Client: My target is a type II toxin-antitoxin system RelE/ParE family toxin from Gammaproteobacteria.

Its sequence is: MKPLAWRQAARRDVADAAVCYVDNADLRTGERFLDAVETALSYLGRHPAAGSPRYSVPLQIDGLRYWPLKGFPYLIFYVERDAHLDVWRVLHAQRDIPAWMG

My starting design is this 80-residue minibinder: NKFKEIIKELIQLMESLLAFFNPHSGGDGDDEDDFDIIMSVLKRHLSRRLDPEEAEEIEEEMEERIERLMERLRRRRRRR

Structure prediction before any mutation:
């Protein structure tokens, strides 16, 4: 299972989303969001090719894949490296992905 | 009261975020980057819910609590 390396933007994305859920719902919902992210990344650490490469060519980012969170409208964007998963962004699925990545 | 509950929830969330990002970290720079990110997000959250004077008071208390939490985590890492 590959360890994770978080880009600053991805750390910020997760923190923003979690606080937003606490603010708009409650602490439990924010914690469930973090649990969903952890569960997804644990799975991707074992199965790094599971995510969709749909945005790799349009964004010109070799190896870019995404994985939808269970129970939340967010996508994890990541790249598999030799020794780790490089977590790029965690974005709301209805955002204009090219604008937010580039 | 309401302010105490908001502070309690935010501290719990911040502890969860710090553990989530750095379960193994002994690195000096990563902890401070996470602190800045988390404080930035919390300040934005508070400014949406409270007037500027209320938000500033809570931000100062949150910053102190987060610094104590970060120091506790640094001591734990040094022992291990």
């Amino acid at each position: 299972m590959k360890p994770l390396a978080w880009r600053q933007a991805a750390r910020r994305d997760v923190a923003d989303a979690a606080v937003c859920y606490v603010d708009n719902a409650d602490l439990r919902t924010g914690e469930r969001f973090l649990d969903a992210v952890e569960t997804a990344l644990s799975y991707l650490g074992r199965h790094p090719a599971a995510g969709s490469p749909r945005y790799s060519v349009p964004l010109q980012i070799d190896g870019l894949r995404y994985w939808p969170l269970k129970g939340f409208p967010y996508l994890i964007f990541y790249v598999e490296r030799d020794a780790h998963l490089d977590v790029w962004r965690v974005l709301h699925a209805q955002r204009d992905i090219p604008a937010w990545m580039g | 009261n309401k302010f105490k509950e908001i502070i309690k929830e935010l501290i719990q969330l911040m502890e969860s975020l710090l553990a989530f990002f750095n379960p193994h970290s002994g690195g000096d720079g990563d902890d401070e980057d996470d602190f800045d990110i988390i404080m930035s997000v919390l300040k934005r959250h508070l400014s949406r819910r409270l007037d500027p004077e209320e938000a500033e008071e809570i931000e100062e208390e949150m910053e102190e609590r987060i610094e104590r939490l970060m120091e506790r985590l640094r001591r734990r890492r040094r022992r291990r």

How does it sit on the target?

Consultant: It has two helices joined by a loop, and no reliable placement on the toxin. All structures and binding effects here are computed, so treat them as reasonable guesses rather than measurements.

Client: What if the binder changes leucine 13 to arginine, phenylalanine 21 to isoleucine and arginine 48 to tyrosine?

Consultant: That candidate is a poorer predicted binder than the start. Neither docks convincingly, so contacts cannot explain why.

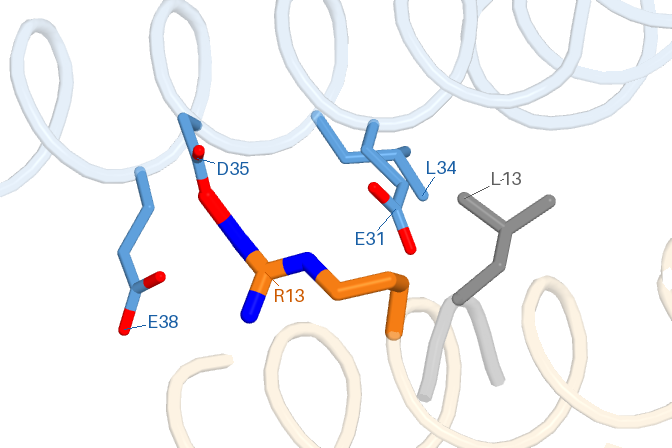
Leucine 13 to arginine near target Glu31, Leu34, Asp35 and Glu38, with the old binder overlaid on the new pose, the old side chain gray, the new orange and target residues blue. In every panel, a dashed line is a polar contact in that particular model; some don't hold up in repeat predictions, and the text doesn't count them.

Client: And phenylalanine 21 to aspartate alone?

Consultant: It is expected to reduce affinity. The placement stays uncertain, but this position may prefer a hydrophobic side chain to a charge.

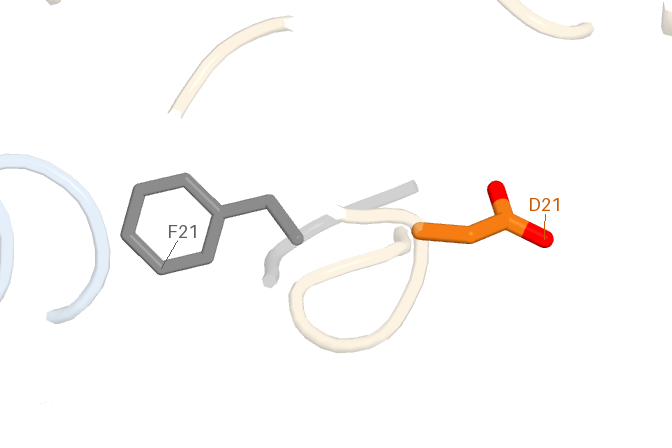
Phenylalanine 21 to aspartate, with the old binder overlaid on the new pose and no target residue close enough to draw.

Client: How about leucine 17 to threonine, phenylalanine 21 to leucine and valine 41 to lysine?

Consultant: This is expected to be a weaker binder, again without a settled position. Losing hydrophobic surface from both helices may be the cost.

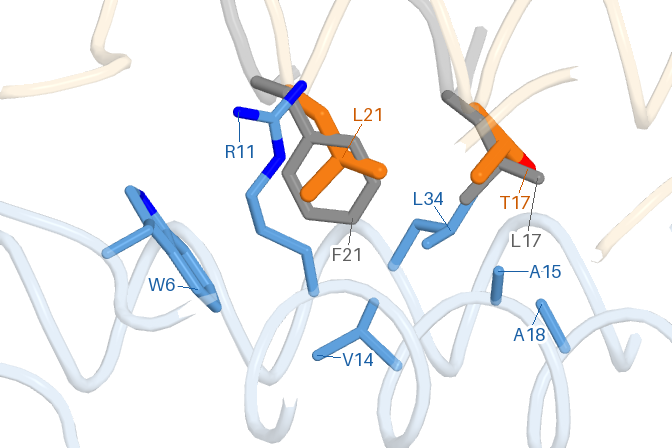
Phenylalanine 21 to leucine and leucine 17 to threonine, near target Trp6, Val14 and Leu34.

Client: Leucine 17 to alanine, phenylalanine 20 to leucine, phenylalanine 21 to leucine and histidine 45 to alanine?

Consultant: Together they are expected to reduce affinity. All four side chains shrink, but without a dependable pose I cannot single one out.

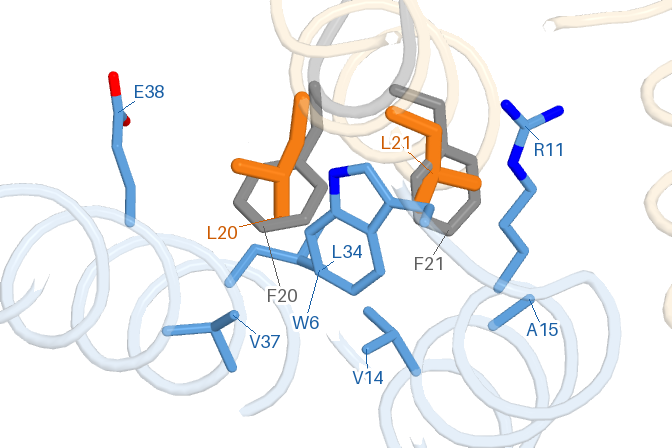
Phenylalanines 20 and 21 to leucine, near target Trp6, Val14, Leu34 and Val37.

Client: What about leucine 17 to isoleucine, arginine 44 to phenylalanine and arginine 49 to methionine?

Consultant: The result is a poorer predicted binder. Trading these charges for greasy side chains leaves the docking unresolved.

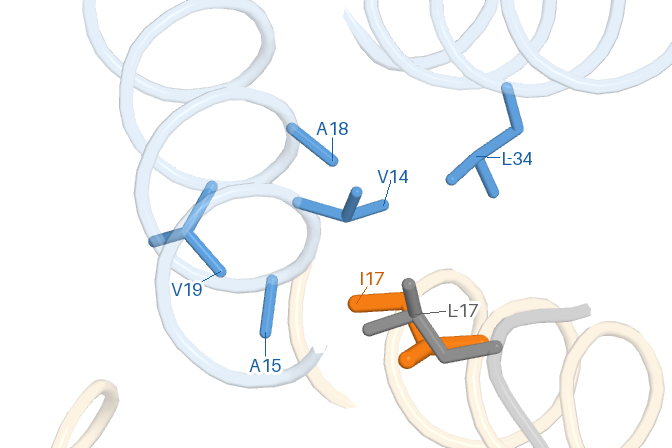
Leucine 17 to isoleucine, near target Val14, Ala15, Ala18 and Leu34.

Client: Leucine 13 to tyrosine, aspartate 33 to threonine and histidine 45 to arginine?

Consultant: That is expected to be a weaker binder than the start, with no trustworthy contacts to supply a reason.

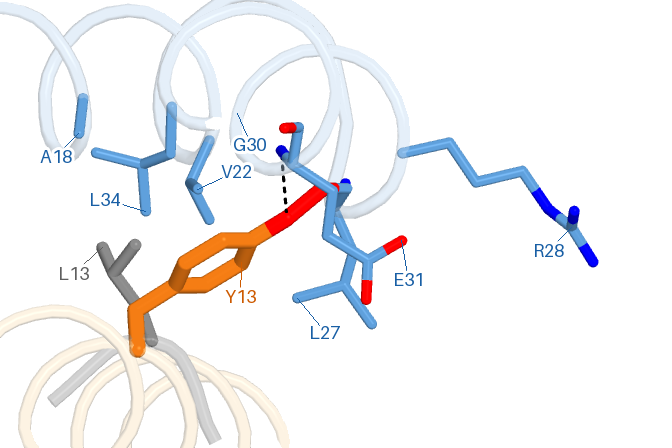
Leucine 13 to tyrosine, near target Ala18, Val22, Leu27 and Leu34.

Client: And just arginine 49 to asparagine?

Consultant: Predicted affinity is about the same, and the placement remains uncertain. The start is still the best design so far.

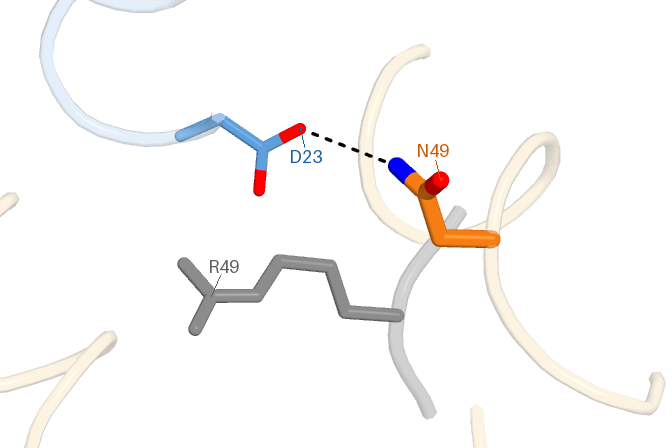
Arginine 49 to asparagine, near target Asp23.

Client: What about phenylalanine 20 to valine?

Consultant: Phe20 has no contacts I can trust. The substitution is expected to enhance affinity and is carried forward. The binder now takes a definite position, with Val20 against target Trp6 and Leu34. A compact hydrophobic group probably fits this patch where the larger ring does not.

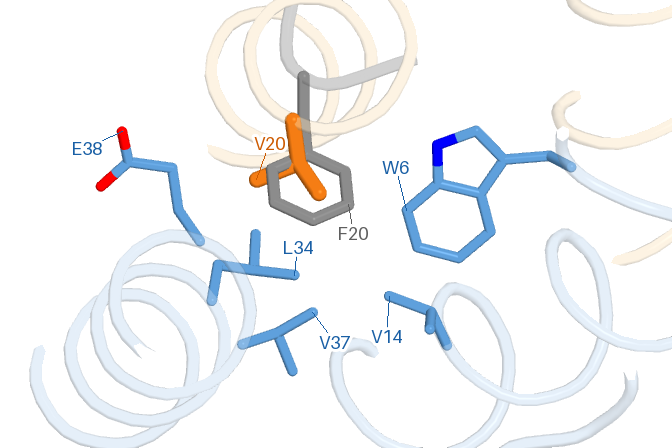
Phenylalanine 20 to valine, near target Trp6, Val14, Leu34 and Val37.

Client: From that design, serine 40 to glutamate?

Consultant: Ser40, in the second helix, has no lasting target contact. Predicted affinity is essentially unchanged, so the substitution is not kept. Glu40 forms a salt bridge with target Arg12, but the attraction may only repay the cost of displacing water from the charges.

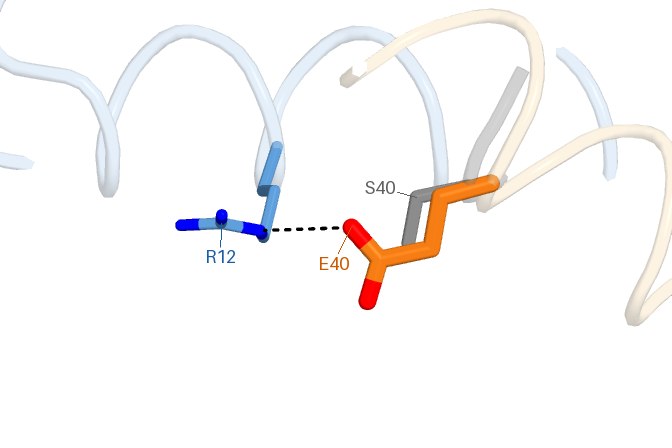
Serine 40 to glutamate, near target Arg12.

Client: Leucine 13 to isoleucine, proline 23 to alanine, aspartate 30 to histidine and arginine 48 to alanine?

Consultant: Leu13, in the first helix, rests on target Ala18, Val19 and Val22. Loop residues Pro23 and Asp30 have no steady partners, and Arg48 grazes target Cys20. This candidate is a better predicted binder and becomes the best design so far.

Ile13 leaves target Val19 but adds Leu27, Gly30, Glu31 and Leu34. Ala23 brushes target Leu4 and Glu38, His30 brushes target Arg11, and Ala48 makes no regular contact. The binder's unchanged His24 now lies against target Met1 and Leu4, with a backbone-to-backbone hydrogen bond to Leu4. Removing proline may free the loop to reach there, although no substitution is isolated.

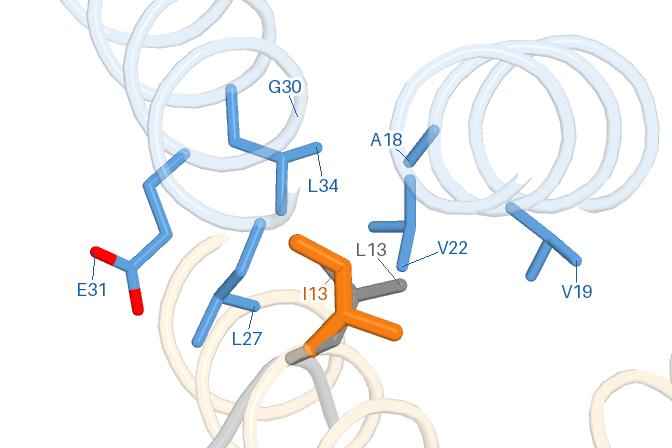
Leucine 13 to isoleucine, near target Ala18, Val22, Leu27 and Leu34.

Client: Isoleucine 13 to tyrosine, serine 16 to tryptophan and arginine 49 to lysine?

Consultant: Ile13 holds the patch just described, Ser16 skims target Glu31 and Leu34, and Arg49 pairs with target Asp23. These substitutions are expected to reduce affinity. Tyr13 regains target Val19 but loses Gly30 and Glu31, Trp16 leans on target Leu27 and Glu31, and Lys49 keeps the salt bridge. Two large rings a helical turn apart may crowd the interface.

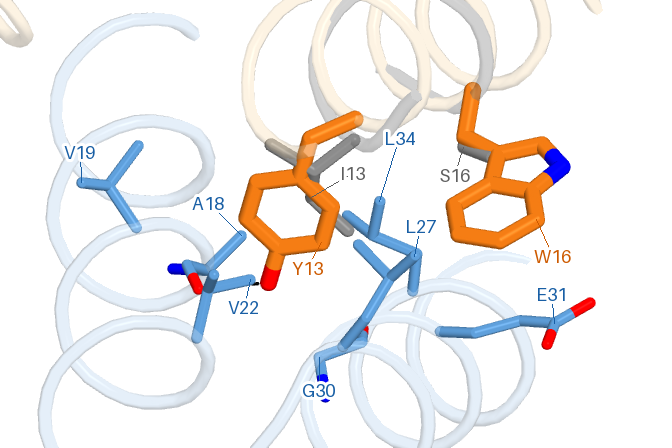
Isoleucine 13 to tyrosine and serine 16 to tryptophan, near target Val22, Leu27, Glu31 and Leu34.

Client: Glutamate 9 to tryptophan, glutamine 12 to asparagine and phenylalanine 21 to leucine?

Consultant: Glu9 and Gln12 touch target Leu27, while Phe21 nestles against target Trp6, Arg11 and Val14. This is a far poorer predicted binder. The replacements keep those partners, and new hydrogen bonds even appear, but binder Val20 loses target Trp6 and binder Ile37 loses target Gln8. The Phe21 ring may help seat both helices, though the other substitutions could contribute.

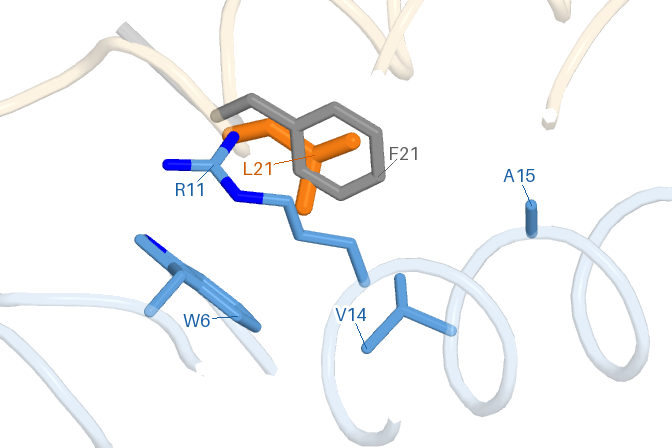
Phenylalanine 21 to leucine, near target Trp6, Arg11 and Val14.

Client: Serine 25 to threonine, aspartate 33 to glutamate and serine 40 to glutamate?

Consultant: Ser25 just reaches target Leu4, Asp33 forms a salt bridge with target Arg11, and Ser40 has no steady partner. The candidate is expected to be a stronger binder, and all three substitutions are kept.

Thr25 lightly touches target Pro3, Leu4 and Trp6. Glu33 keeps the bridge, packs against target Gln8 and Arg11, and hydrogen-bonds to Gln8. Glu40 pairs with target Arg12, while binder His45 gains contact with target Cys20 and a hydrogen bond to Asp23. Glutamate's longer reach at 33 is a plausible contributor, since Glu40 alone makes little difference in the earlier design.

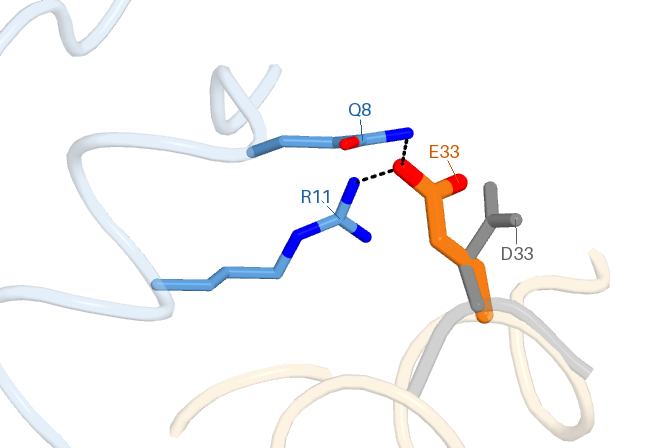
Aspartate 33 to glutamate, near target Gln8 and Arg11.

Client: Methionine 14 to asparagine, histidine 24 to threonine, histidine 45 to leucine and arginine 49 to tyrosine?

Consultant: Met14 has no regular target contact. His24 holds target Met1 and Leu4, His45 touches target Val19 and Cys20, and both His45 and Arg49 engage target Asp23. The set is expected to reduce affinity sharply. The binder no longer docks reliably, perhaps because Asp23 loses both its hydrogen bond and its salt bridge, though the other substitutions may matter too.

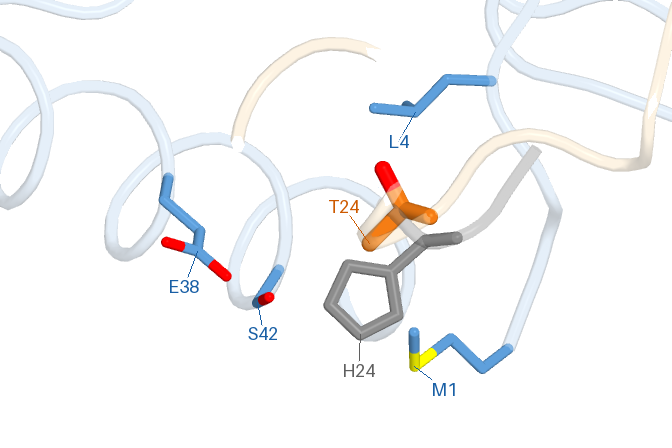
Histidine 24 to threonine, near target Met1, Leu4, Glu38 and Ser42.

Client: Aspartate 34 to glutamate, valine 41 to tyrosine and histidine 45 to arginine?

Consultant: Asp34 pairs with target Arg11, Val41 covers target Ala15, Asp16 and Val19, and His45 sits as before. This is expected to be a much weaker binder. Glu34 keeps its salt bridge and Arg45 forms one with target Asp23, but Arg45 loses the histidine's packing and Tyr41 retains only target Val19. Tyrosine may be too bulky where the helices approach closely.

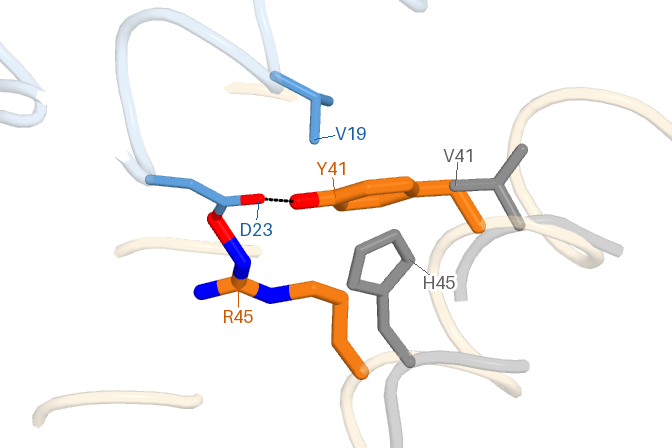
Histidine 45 to arginine and valine 41 to tyrosine near target Val19 and Asp23, with the old binder overlaid on the new pose.

Client: Glutamate 9 to glycine, alanine 23 to leucine and glutamate 33 to glycine?

Consultant: Glu9 rests on target Leu27, Ala23 on target Glu38, and Glu33 on target Gln8 and Arg11. The candidate is a poorer predicted binder. Leu23 adds packing with target Leu4, but Gly9 hardly reaches its partner and Gly33 loses both. Glycine may also loosen the helices.

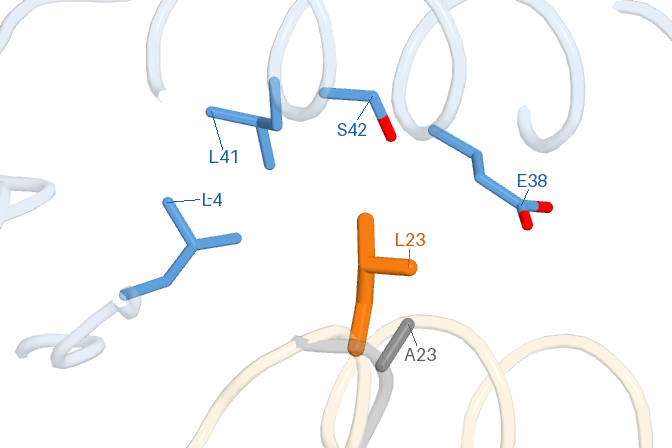
Alanine 23 to leucine, near target Leu4, Glu38, Leu41 and Ser42.

Client: Methionine 14 to asparagine, phenylalanine 21 to tyrosine, glutamate 33 to asparagine and arginine 49 to glutamine?

Consultant: Met14 lacks a steady target partner, Phe21 meets target Trp6, Arg11 and Val14, and Glu33 and Arg49 bridge to target Arg11 and Asp23. A far poorer predicted binder results, with no dependable pose. Removing both charges could explain it, as could burying a hydroxyl or destabilizing the first helix with Asn14.

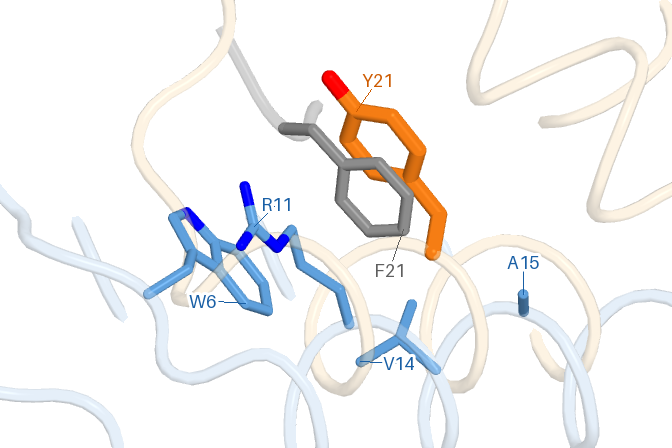
Phenylalanine 21 to tyrosine near target Trp6, Arg11 and Val14, with the candidate overlaid on the earlier design's pose.

Client: Isoleucine 13 to leucine, serine 16 to arginine and aspartate 34 to asparagine?

Consultant: Ile13 occupies the patch around target Val22 and Leu27, Ser16 hydrogen-bonds to target Glu31, and Asp34 pairs with target Arg11. These substitutions are expected to enhance affinity and are kept.

Leu13 contacts target Ala18, Val19, Val22 and Leu27. Arg16 lies along target Leu34 and forms salt bridges with Asp35 and Glu38. Asn34 holds target Arg11 by a hydrogen bond, and binder Leu42 gains target Val19. Matching that acidic pair with arginine is a likely benefit, though its share is not isolated.

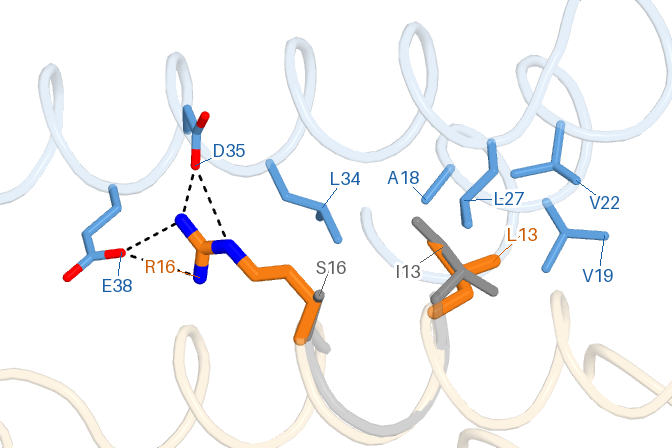
Isoleucine 13 to leucine and serine 16 to arginine, near target Val19, Leu27, Leu34, Asp35 and Glu38.

Client: Which design is best overall?

Consultant: That last candidate, a far better predicted binder than the start, with a confidently modelled interface. It carries Arg16, Val20, Ala23, Thr25, His30, Glu33, Asn34, Glu40 and Ala48, with Leu13 restored.

Its sequence is: NKFKEIIKELIQLMERLLAVFNAHTGGDGHDEENFDIIMEVLKRHLSARLDPEEAEEIEEEMEERIERLMERLRRRRRRR

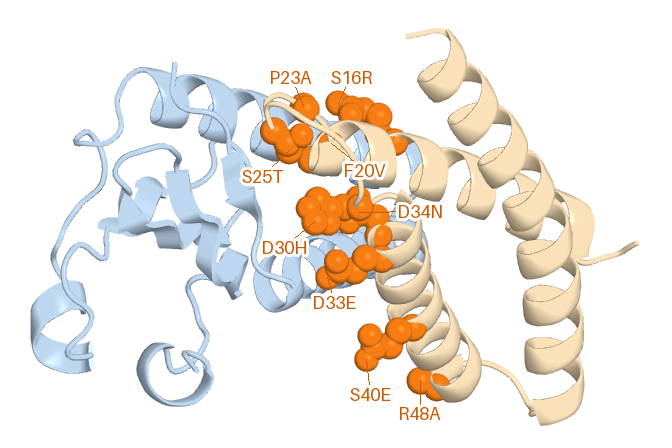
The final complex, with the target pale blue, the binder pale orange and side chains that differ from the start as orange spheres.

Client: So what does this target want from a binder?

Consultant: The predictions favor a hydrophobic face on the first helix: leucine or isoleucine at 13, Leu17 against target Val14, Ala15 and Leu34, and compact Val20 beside aromatic Phe21 at target Trp6. Val20 is the only gain traced to a single substitution. The second helix adds packing through Ile37, Val41 and Leu42, and the loop's His24 bonds to the backbone of target Leu4.

Around that core, they favor complementary polar groups: Arg16 for target Asp35 and Glu38, Glu33 and Asn34 for target Arg11, Glu40 for target Arg12, Arg44 for target Asp16, and His45 and Arg49 for target Asp23. They disfavor large rings at 13, 16, 20 and 41, replacing Phe21 or His45, and glycine in the helices, although most of those warnings rest on combined substitutions.